# Mutating a minibinder against a DUF6869 domain-containing protein

The target is a DUF6869 domain-containing protein from Verrucomicrobiota: MLLDPKIVAQFWLAYWDKSIPERERELSSWVEDLLANAIWKDAEYSLAIVEAIHEADHEQKLIEVFAAGPVEDLLANHGNAVINRIEQKARSDNAFAQVLGGVWQNTMTDEIWNRVKAVRDTSIWADPRR

The starting binder, which is the first parent sequence: MRSERLHQEFIERAQRAGVDEEVIFLVYRAIRLFLELAGDYVTAEEIRQLILIARKVAEAKDFDPEDTEKVLRIIEELANE

This is the structural model for those sequences.
């Protein structure tokens, strides 16, 4: 039985929330391993988690860690499987387009990377990684 | 089961079972975080999700195996009520 992506998202947000004491944040540390395994093995489950994190981080407080972590890793590992849905979300949700502004090419093919660049919004980023 | 009752019942049963207070605190915090998604009532399926969470916390924090067993048993009991 897989944990509900919304539950995973809540623990991910708690793990990275620096307003919570480190001792309490560490109770959520397992979420990093869970997410890494999901991204490695399951494009659909990892996309669902990424979407749940985005929806739960209403103020985009963790946009840097989110963009450079799970969003970049998802695209790097499963770009072909997810790029259409990533594009659709960026076009309908400007906050998500801004998340993509912090994504780096990593191991993405040039084709996937060019499609990401075409929909991203780098306006809030001081150094949009190319 | 009502969301407020869930973590109160967990604490009371874990204390009665002699679970180390640090273990109780850590699992209680995970229950509190989980309950941010629940409504006023928690379903049996949602409580079973807590079993998976508690196992993850126990592994990450390297709980004494006896305390881990007590915690999981208590959550399973609550899931069946």
């Amino acid at each position: 039985m897989l944990l509900d992506p919304k539950i995973v998202a809540q623990f991910w947000l708690a793990y990275w929330d620096k307003s919570i004491p480190e001792r309490e944040r560490e109770l959520s540390s397992w979420v990093e391993d869970l997410l890494a395994n999901a991204i490695w093995k399951d494009a659909e489950y990892s996309l669902a988690i990424v979407e749940a994190i985005h929806e739960a981080d209403h103020e985009q407080k963790l946009i840097e860690v989110f963009a450079a972590g799970p969003v970049e890793d998802l695209l790097a590992n499963h770009g072909n499987a997810v790029i259409n849905r990533i594009e659709q979300k960026a076009r309908s949700d400007n906050a998500f387009a801004q998340v993509l502004g912090g994504v780096w090419q990593n191991t993405m093919t040039d084709e996937i990377w060019n499609r990401v660049k075409a929909v991203r919004d780098t306006s809030i980023w001081a150094d949009p990684r190319r | 089961m009502r969301s407020e009752r869930l973590h109160q019942e967990f604490i009371e049963r874990a204390q009665r079972a002699g679970v180390d207070e640090e273990v109780i605190f850590l699992v209680y915090r995970a229950i509190r975080l989980f309950l941010e998604l629940a409504g006023d009532y928690v379903t049996a399926e949602e409580i079973r999700q807590l079993i998976l969470i508690a196992r993850k916390v126990a592994e990450a924090k390297d709980f004494d195996p006896e305390d881990t067993e007590k915690v999981l048993r208590i959550i399973e009991e609550l899931a069946n009520e």

All structures and effects of mutations described here come from computation, and none was measured in the laboratory.

1. What happens when the binder changes L to F at position 6, A to W at position 30 and L to H at position 37? The mutant is predicted to destabilize the complex greatly and is dropped. In the parent sequence, L6 in helix 1 has no lasting contact, while in helix 2, A30 meets target F11 and L37 lies against target K6, I7 and Q10. The mutant cannot be placed reliably. Crowding by the new rings is plausible, but no single mutation can be blamed.

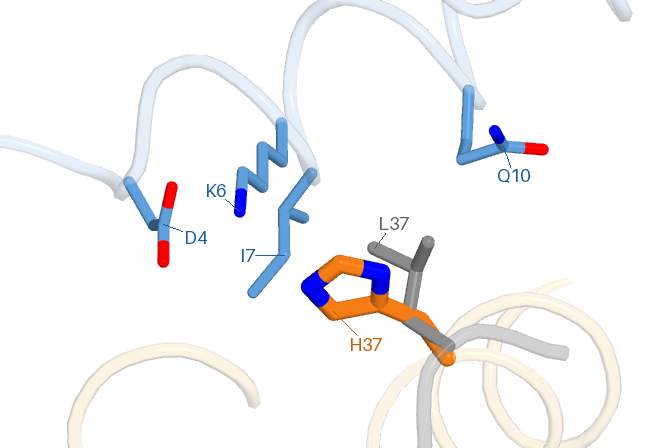
L to H at binder position 37 beside target D4, K6, I7 and Q10, with the old side chain gray, the new one orange and target residues blue. Each close-up shows one of several predicted models, with close polar atoms joined by dashes; the text counts only contacts that most of the models share.

2. What does I to V at position 53, in binder helix 3, do? It is predicted to stabilize the complex, and the mutant becomes the parent sequence. Valine keeps isoleucine's contacts with target L3 and F11 but gives up I7, while binder E36 gains a hydrogen bond to target Q10. The shorter hydrophobic side chain may let the helices settle more comfortably.

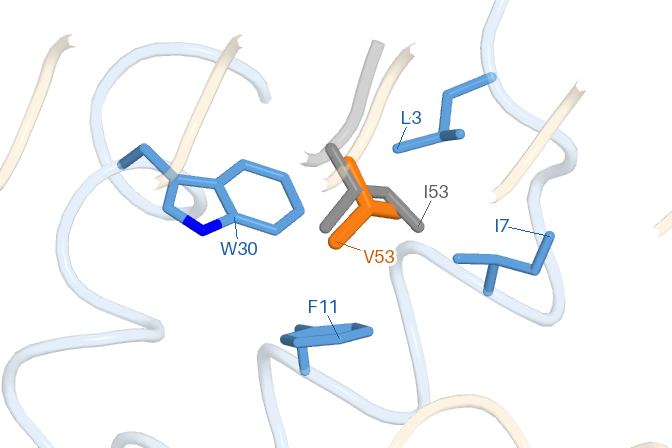
I to V at binder position 53, with target L3, I7, F11 and W30.

3. How does F to Y at position 34, in binder helix 2, fare? This mutation is predicted to destabilize the complex and is not kept. Both rings touch target I7 and F11, but tyrosine's hydroxyl may suit these nonpolar neighbors poorly. Although binder L26 gains contact with target L27, binder L33 and E36 both lose their hold on target Q10.

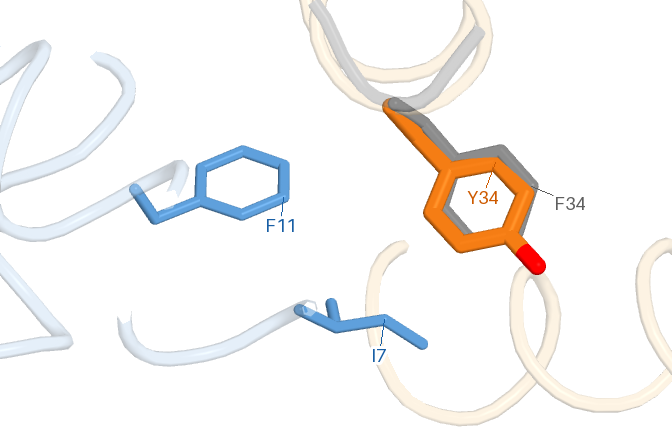
F to Y at binder position 34, with target I7 and F11.

4. What follows from A to M at position 60, in binder helix 3? Methionine is predicted to destabilize the complex, so the parent sequence stands. Alanine rests against target W30, whereas the mutant yields no trustworthy bound arrangement. With no new contacts to inspect, the cause remains uncertain.

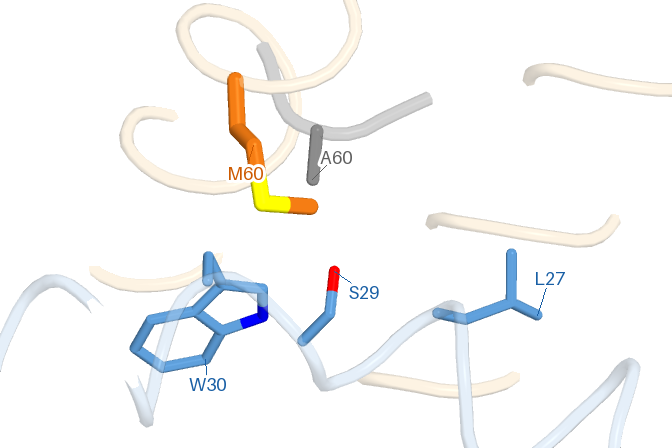
A to M at binder position 60, with target L27, S29 and W30.

5. What is the effect of R to L at position 29, in binder helix 2? The mutation is predicted to stabilize the complex and is carried forward. Arginine forms a salt bridge with target E24 and leans on L27, while leucine only grazes them. The contacts do not explain the gain, though an exposed salt bridge is often worth little because water competes for both charges.

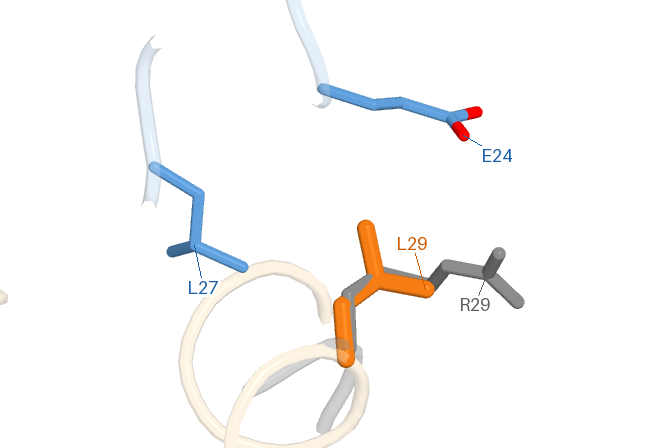
R to L at binder position 29, with target E24 and L27.

6. What if binder helix 2 takes A to R at position 30, F to I at position 34 and L to Y at position 37? Together these are predicted to destabilize the complex severely, and they are discarded. The original residues cover target K6, I7, Q10 and F11, and the mutant has no dependable placement. A long charged side chain near F11, the loss of a ring at 34 and extra bulk at 37 could each contribute.

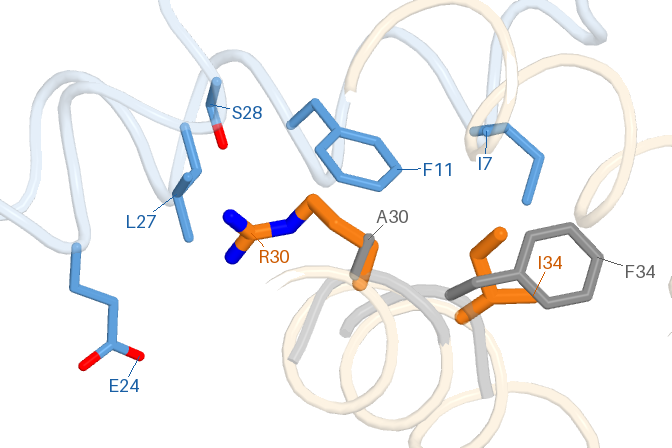
A to R at binder position 30 and F to I at position 34, with target I7, F11, E24, L27 and S28.

7. How does the binder respond to L to M at position 33, R to K at position 48 and L to Q at position 52? The combination is predicted to destabilize the complex and is set aside. In helix 2, M33 keeps target F11 and A14 and trades packing with Q10 for a backbone hydrogen bond. In helix 3, K48 skims target M1 as arginine does, and Q52 retains M1 and L3 while hydrogen bonding to the M1 backbone. Binder F34 loses target F11. The new bonds may not repay poorer hydrophobic packing.

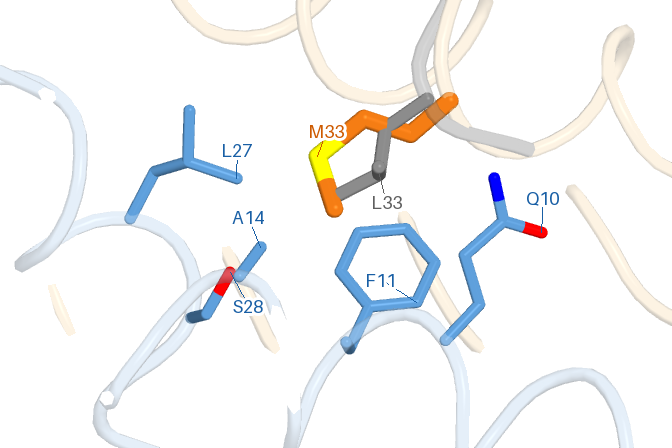
L to M at binder position 33, with target Q10, F11, A14, L27 and S28.

8. What comes of V to M at position 57, in binder helix 3? The longer side chain is predicted to destabilize the complex, and valine stays. Methionine adds target W30 to valine's contact with L27. Binder V53 also reaches W30, and binder K61 forms a salt bridge with target E26. However, binder F34 loses target F11 and binder L37 loses target K6, suggesting that gains on one helix come at the other's expense.

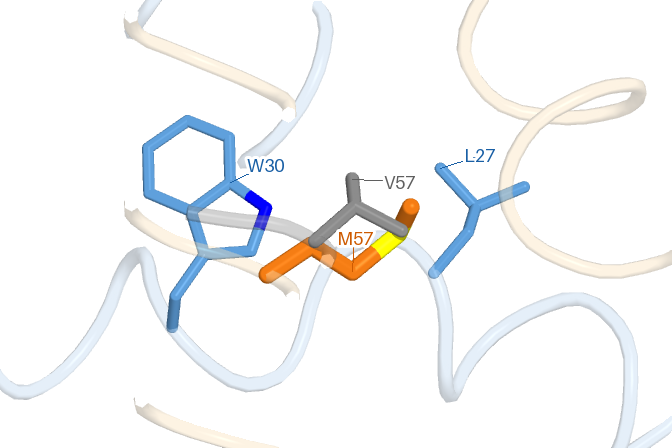
V to M at binder position 57, with target L27 and W30.

9. What results from E to A at position 36, E to N at position 45 and L to F at position 52? This mutant is predicted to destabilize the complex and goes no further. Binder position 36, in helix 2, loses its hydrogen bond to target Q10. In helix 3, position 45 loses a faint touch on target M1, while F52 keeps M1 and L3. Binder Q49 and V53 gain target M1 and W30, respectively, but binder F34 leaves target F11. The larger ring may shift the fit, though its role is not isolated.

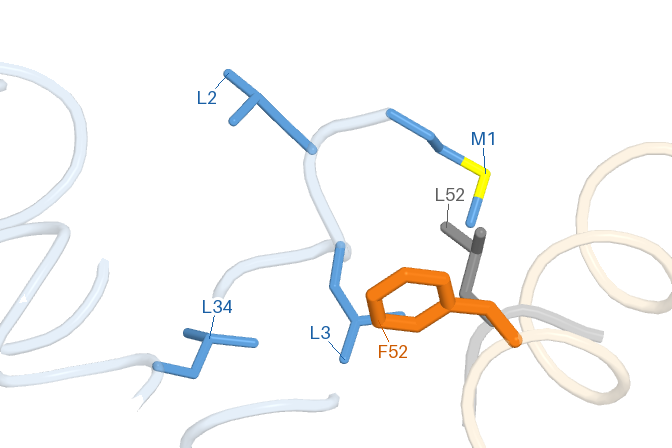
L to F at binder position 52, with target M1, L2, L3 and L34.

10. How does L to V at position 37, in binder helix 2, affect the complex? Valine is predicted to stabilize it and enters the parent sequence. Like leucine, it meets target K6, I7 and Q10, so a compact side chain seems sufficient and may fit more easily. Binder E36 swaps its hydrogen bond to target Q10 for packing, and binder K61 reaches target L27. Binder L33 loses target Q10 and binder F34 loses target F11, so those losses alone cannot decide an outcome.

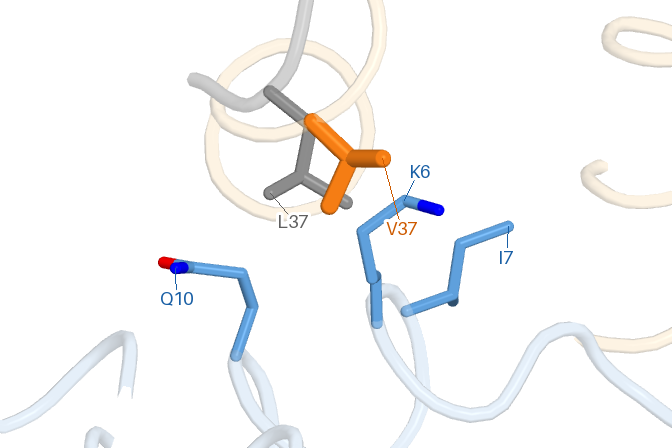
L to V at binder position 37, with target K6, I7 and Q10.

11. What does A to S at position 60, in binder helix 3, bring? Predicted stability is essentially unchanged, and alanine stays. Alanine here only brushes target E26, S29 and W30. Serine hydrogen bonds to S29 and sits against W30, while binder K61 loses target L27. The new bond may merely replace one to water.

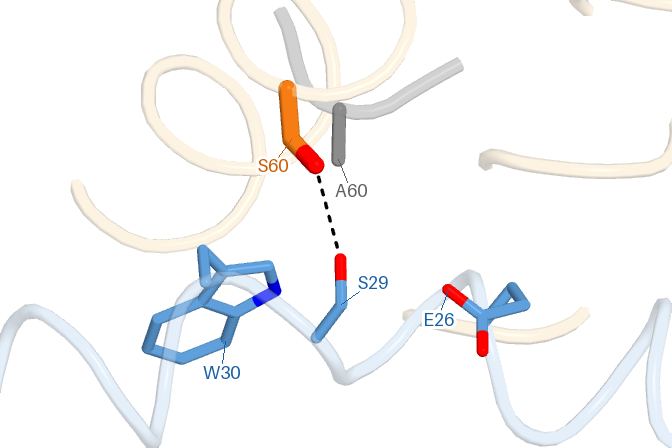
A to S at binder position 60, with target E26, S29 and W30.

12. What happens with F to L at position 25, in binder helix 2? The mutation is predicted to leave the complex about as stable and is not adopted. Phenylalanine lies against target R23, whereas leucine finds no lasting partner, and binder K61 loses target L27. The ring's contact with arginine appears to contribute little.

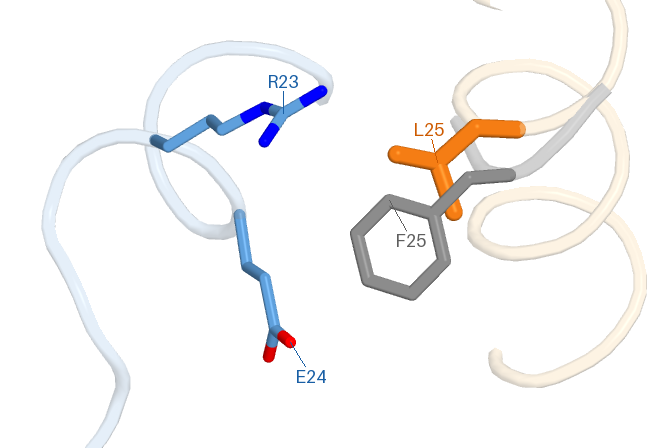
F to L at binder position 25, with target R23 and E24.

13. What is the outcome of F to D at position 25, E to K at position 36 and K to R at position 61? The set is predicted to stabilize the complex and gives the next parent sequence. In binder helix 2, D25 replaces ring packing with a salt bridge to target R23, and K36 stays against target Q10. In helix 3, R61 keeps target L27, adds E26 and hydrogen bonds to the R23 backbone. Binder V37 loses target Q10. Better polar pairing around R23 may help, but the credit cannot be divided.

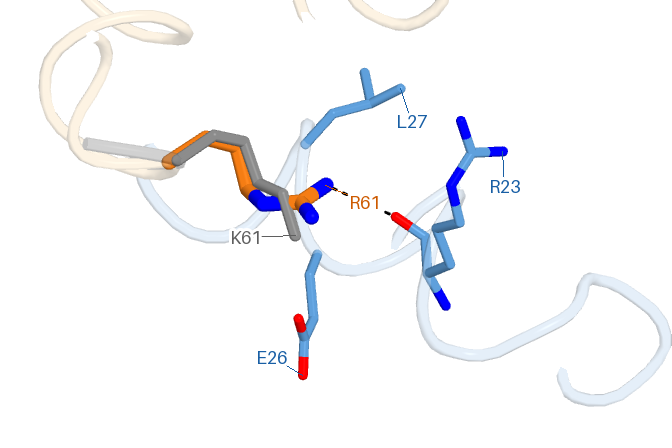
K to R at binder position 61, with target R23, E26 and L27.

14. How do H to L at position 7, L to Q at position 26 and K to H at position 56 fare? They are predicted to stabilize the complex, and all are carried forward. Binder position 7, in helix 1, remains without a regular partner. In helix 2, Q26 settles against target L27, which leucine only skims. In helix 3, H56 keeps target W30 and adds L34. Binder F34 regains target F11 and binder V37 regains target Q10, although binder A30 recedes from F11 and binder R61 loses its bond to target R23. Broader packing is a plausible shared benefit.

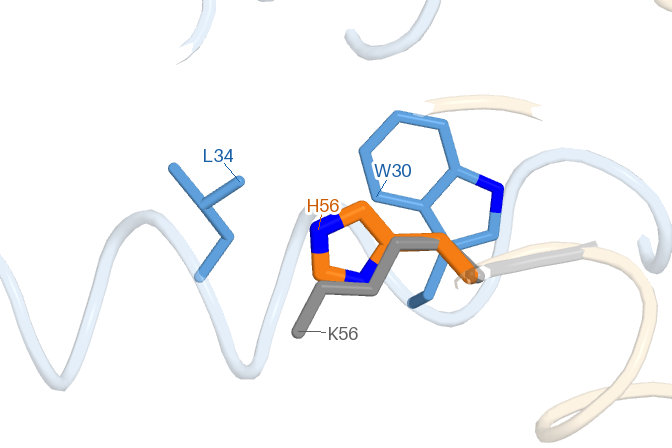
K to H at binder position 56, with target W30 and L34.

15. What follows from L to E at position 29, A to S at position 30 and A to E at position 60? Little change in stability is predicted, so the parent sequence stands. In binder helix 2, E29 keeps target L27 but loses E24, and S30 touches target F11 lightly, as alanine does, and grazes L27. In helix 3, E60 keeps target W30 and hydrogen bonds to S29, but approaches the like charge of target D33. Binder R61 loses target E26. Gains and costs may cancel.

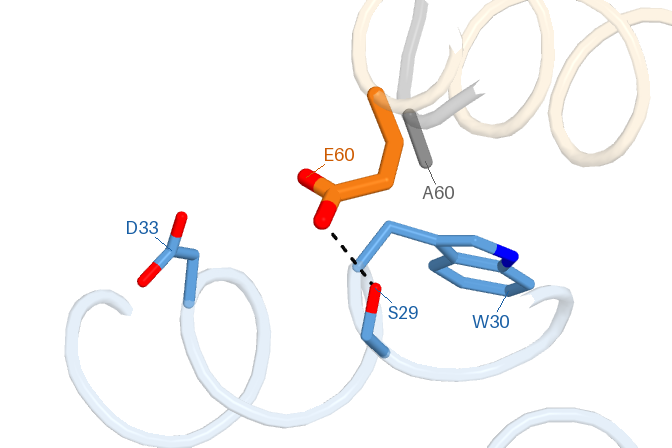
A to E at binder position 60, with target S29, W30 and D33.

16. What does K to E at position 36, in binder helix 2, do? The reversal is predicted to be roughly neutral, and lysine remains. Glutamate hydrogen bonds to target Q10, which lysine only brushes. Neither that bond nor the sign of the charge seems important, suggesting that the gain in mutant 13 owes more to its other mutations.

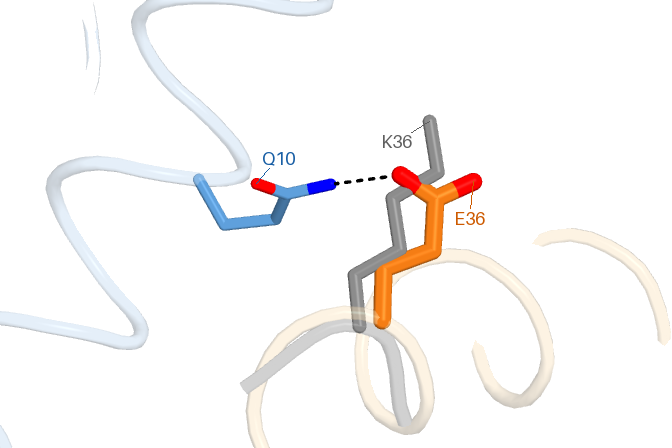
K to E at binder position 36, with target Q10.

17. What if binder helix 3 takes Q to R at position 49, L to V at position 52 and R to Y at position 61? The mutant is predicted to destabilize the complex sharply and is dropped. In the parent sequence, Q49 hydrogen bonds to the backbone of target L2 and D4 and contacts L3 and I7. Binder L52 covers target M1 and L3, and binder R61 meets target E26 and L27. No convincing bound structure emerges for the mutant. Arginine's side chain cannot accept hydrogen bonds as glutamine's can, which may matter, but the other mutations could also be responsible.

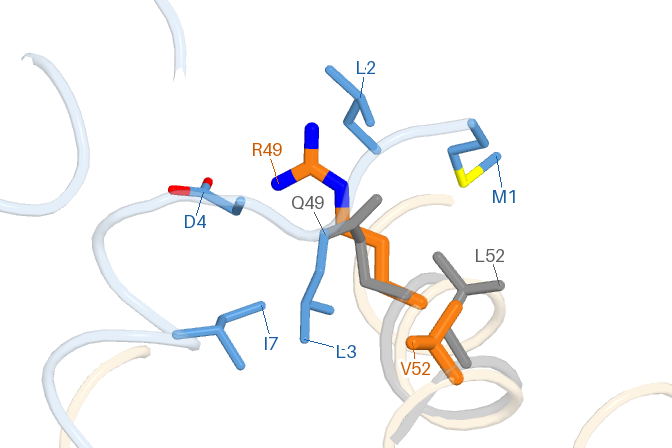
Q to R at binder position 49 and L to V at position 52, with the mutant overlaid on the parent sequence's pose beside target M1, L2, L3, D4 and I7.

The best design is mutant 14, whose confidently modelled complex is predicted to be far more stable than the starting one: MRSERLLQEFIERAQRAGVDEEVIDQVYLAIRLFLKVAGDYVTAEEIRQLILVARHVAEARDFDPEDTEKVLRIIEELANE

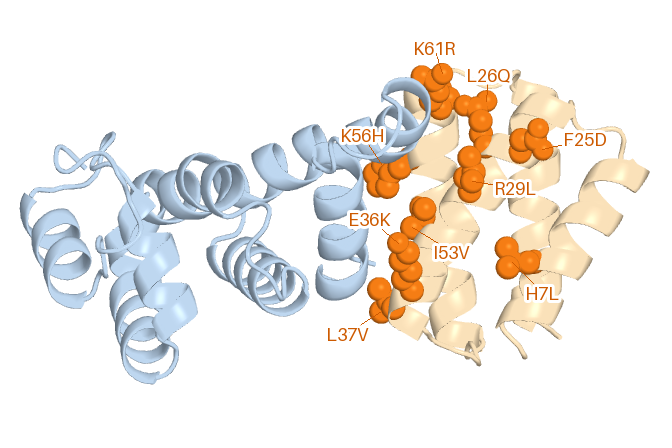
The whole final complex, with the target pale blue, the binder pale orange and side chains that differ from the start as orange spheres.

The predictions favor a closely fitted, mostly hydrophobic face on binder helices 2 and 3. Binder L33, F34, V37 and V53 cover the target's L3, I7, F11 and A14. Valine is preferred to the larger starting residues at 37 and 53, and to methionine at 57, while position 34 favors phenylalanine over tyrosine. At the target's N-terminal loop, the favored designs retain binder Q49 for backbone hydrogen bonds and L52 for packing, though neither is tested alone.

Around target L27 and W30, the predictions favor leucine over arginine at binder position 29. Binder Q26, H56 and R61 also contact this region, and they and D25 arrive in beneficial combinations. Position 36 accepts either charge, and position 60 tolerates serine and, in combination, glutamate.

The predictions argue against methionine at binder positions 57 and 60 and, less conclusively, against bulky residues at 30 and 37. They give little reason to pursue an extra hydrogen bond to target Q10 or S29 for its own sake.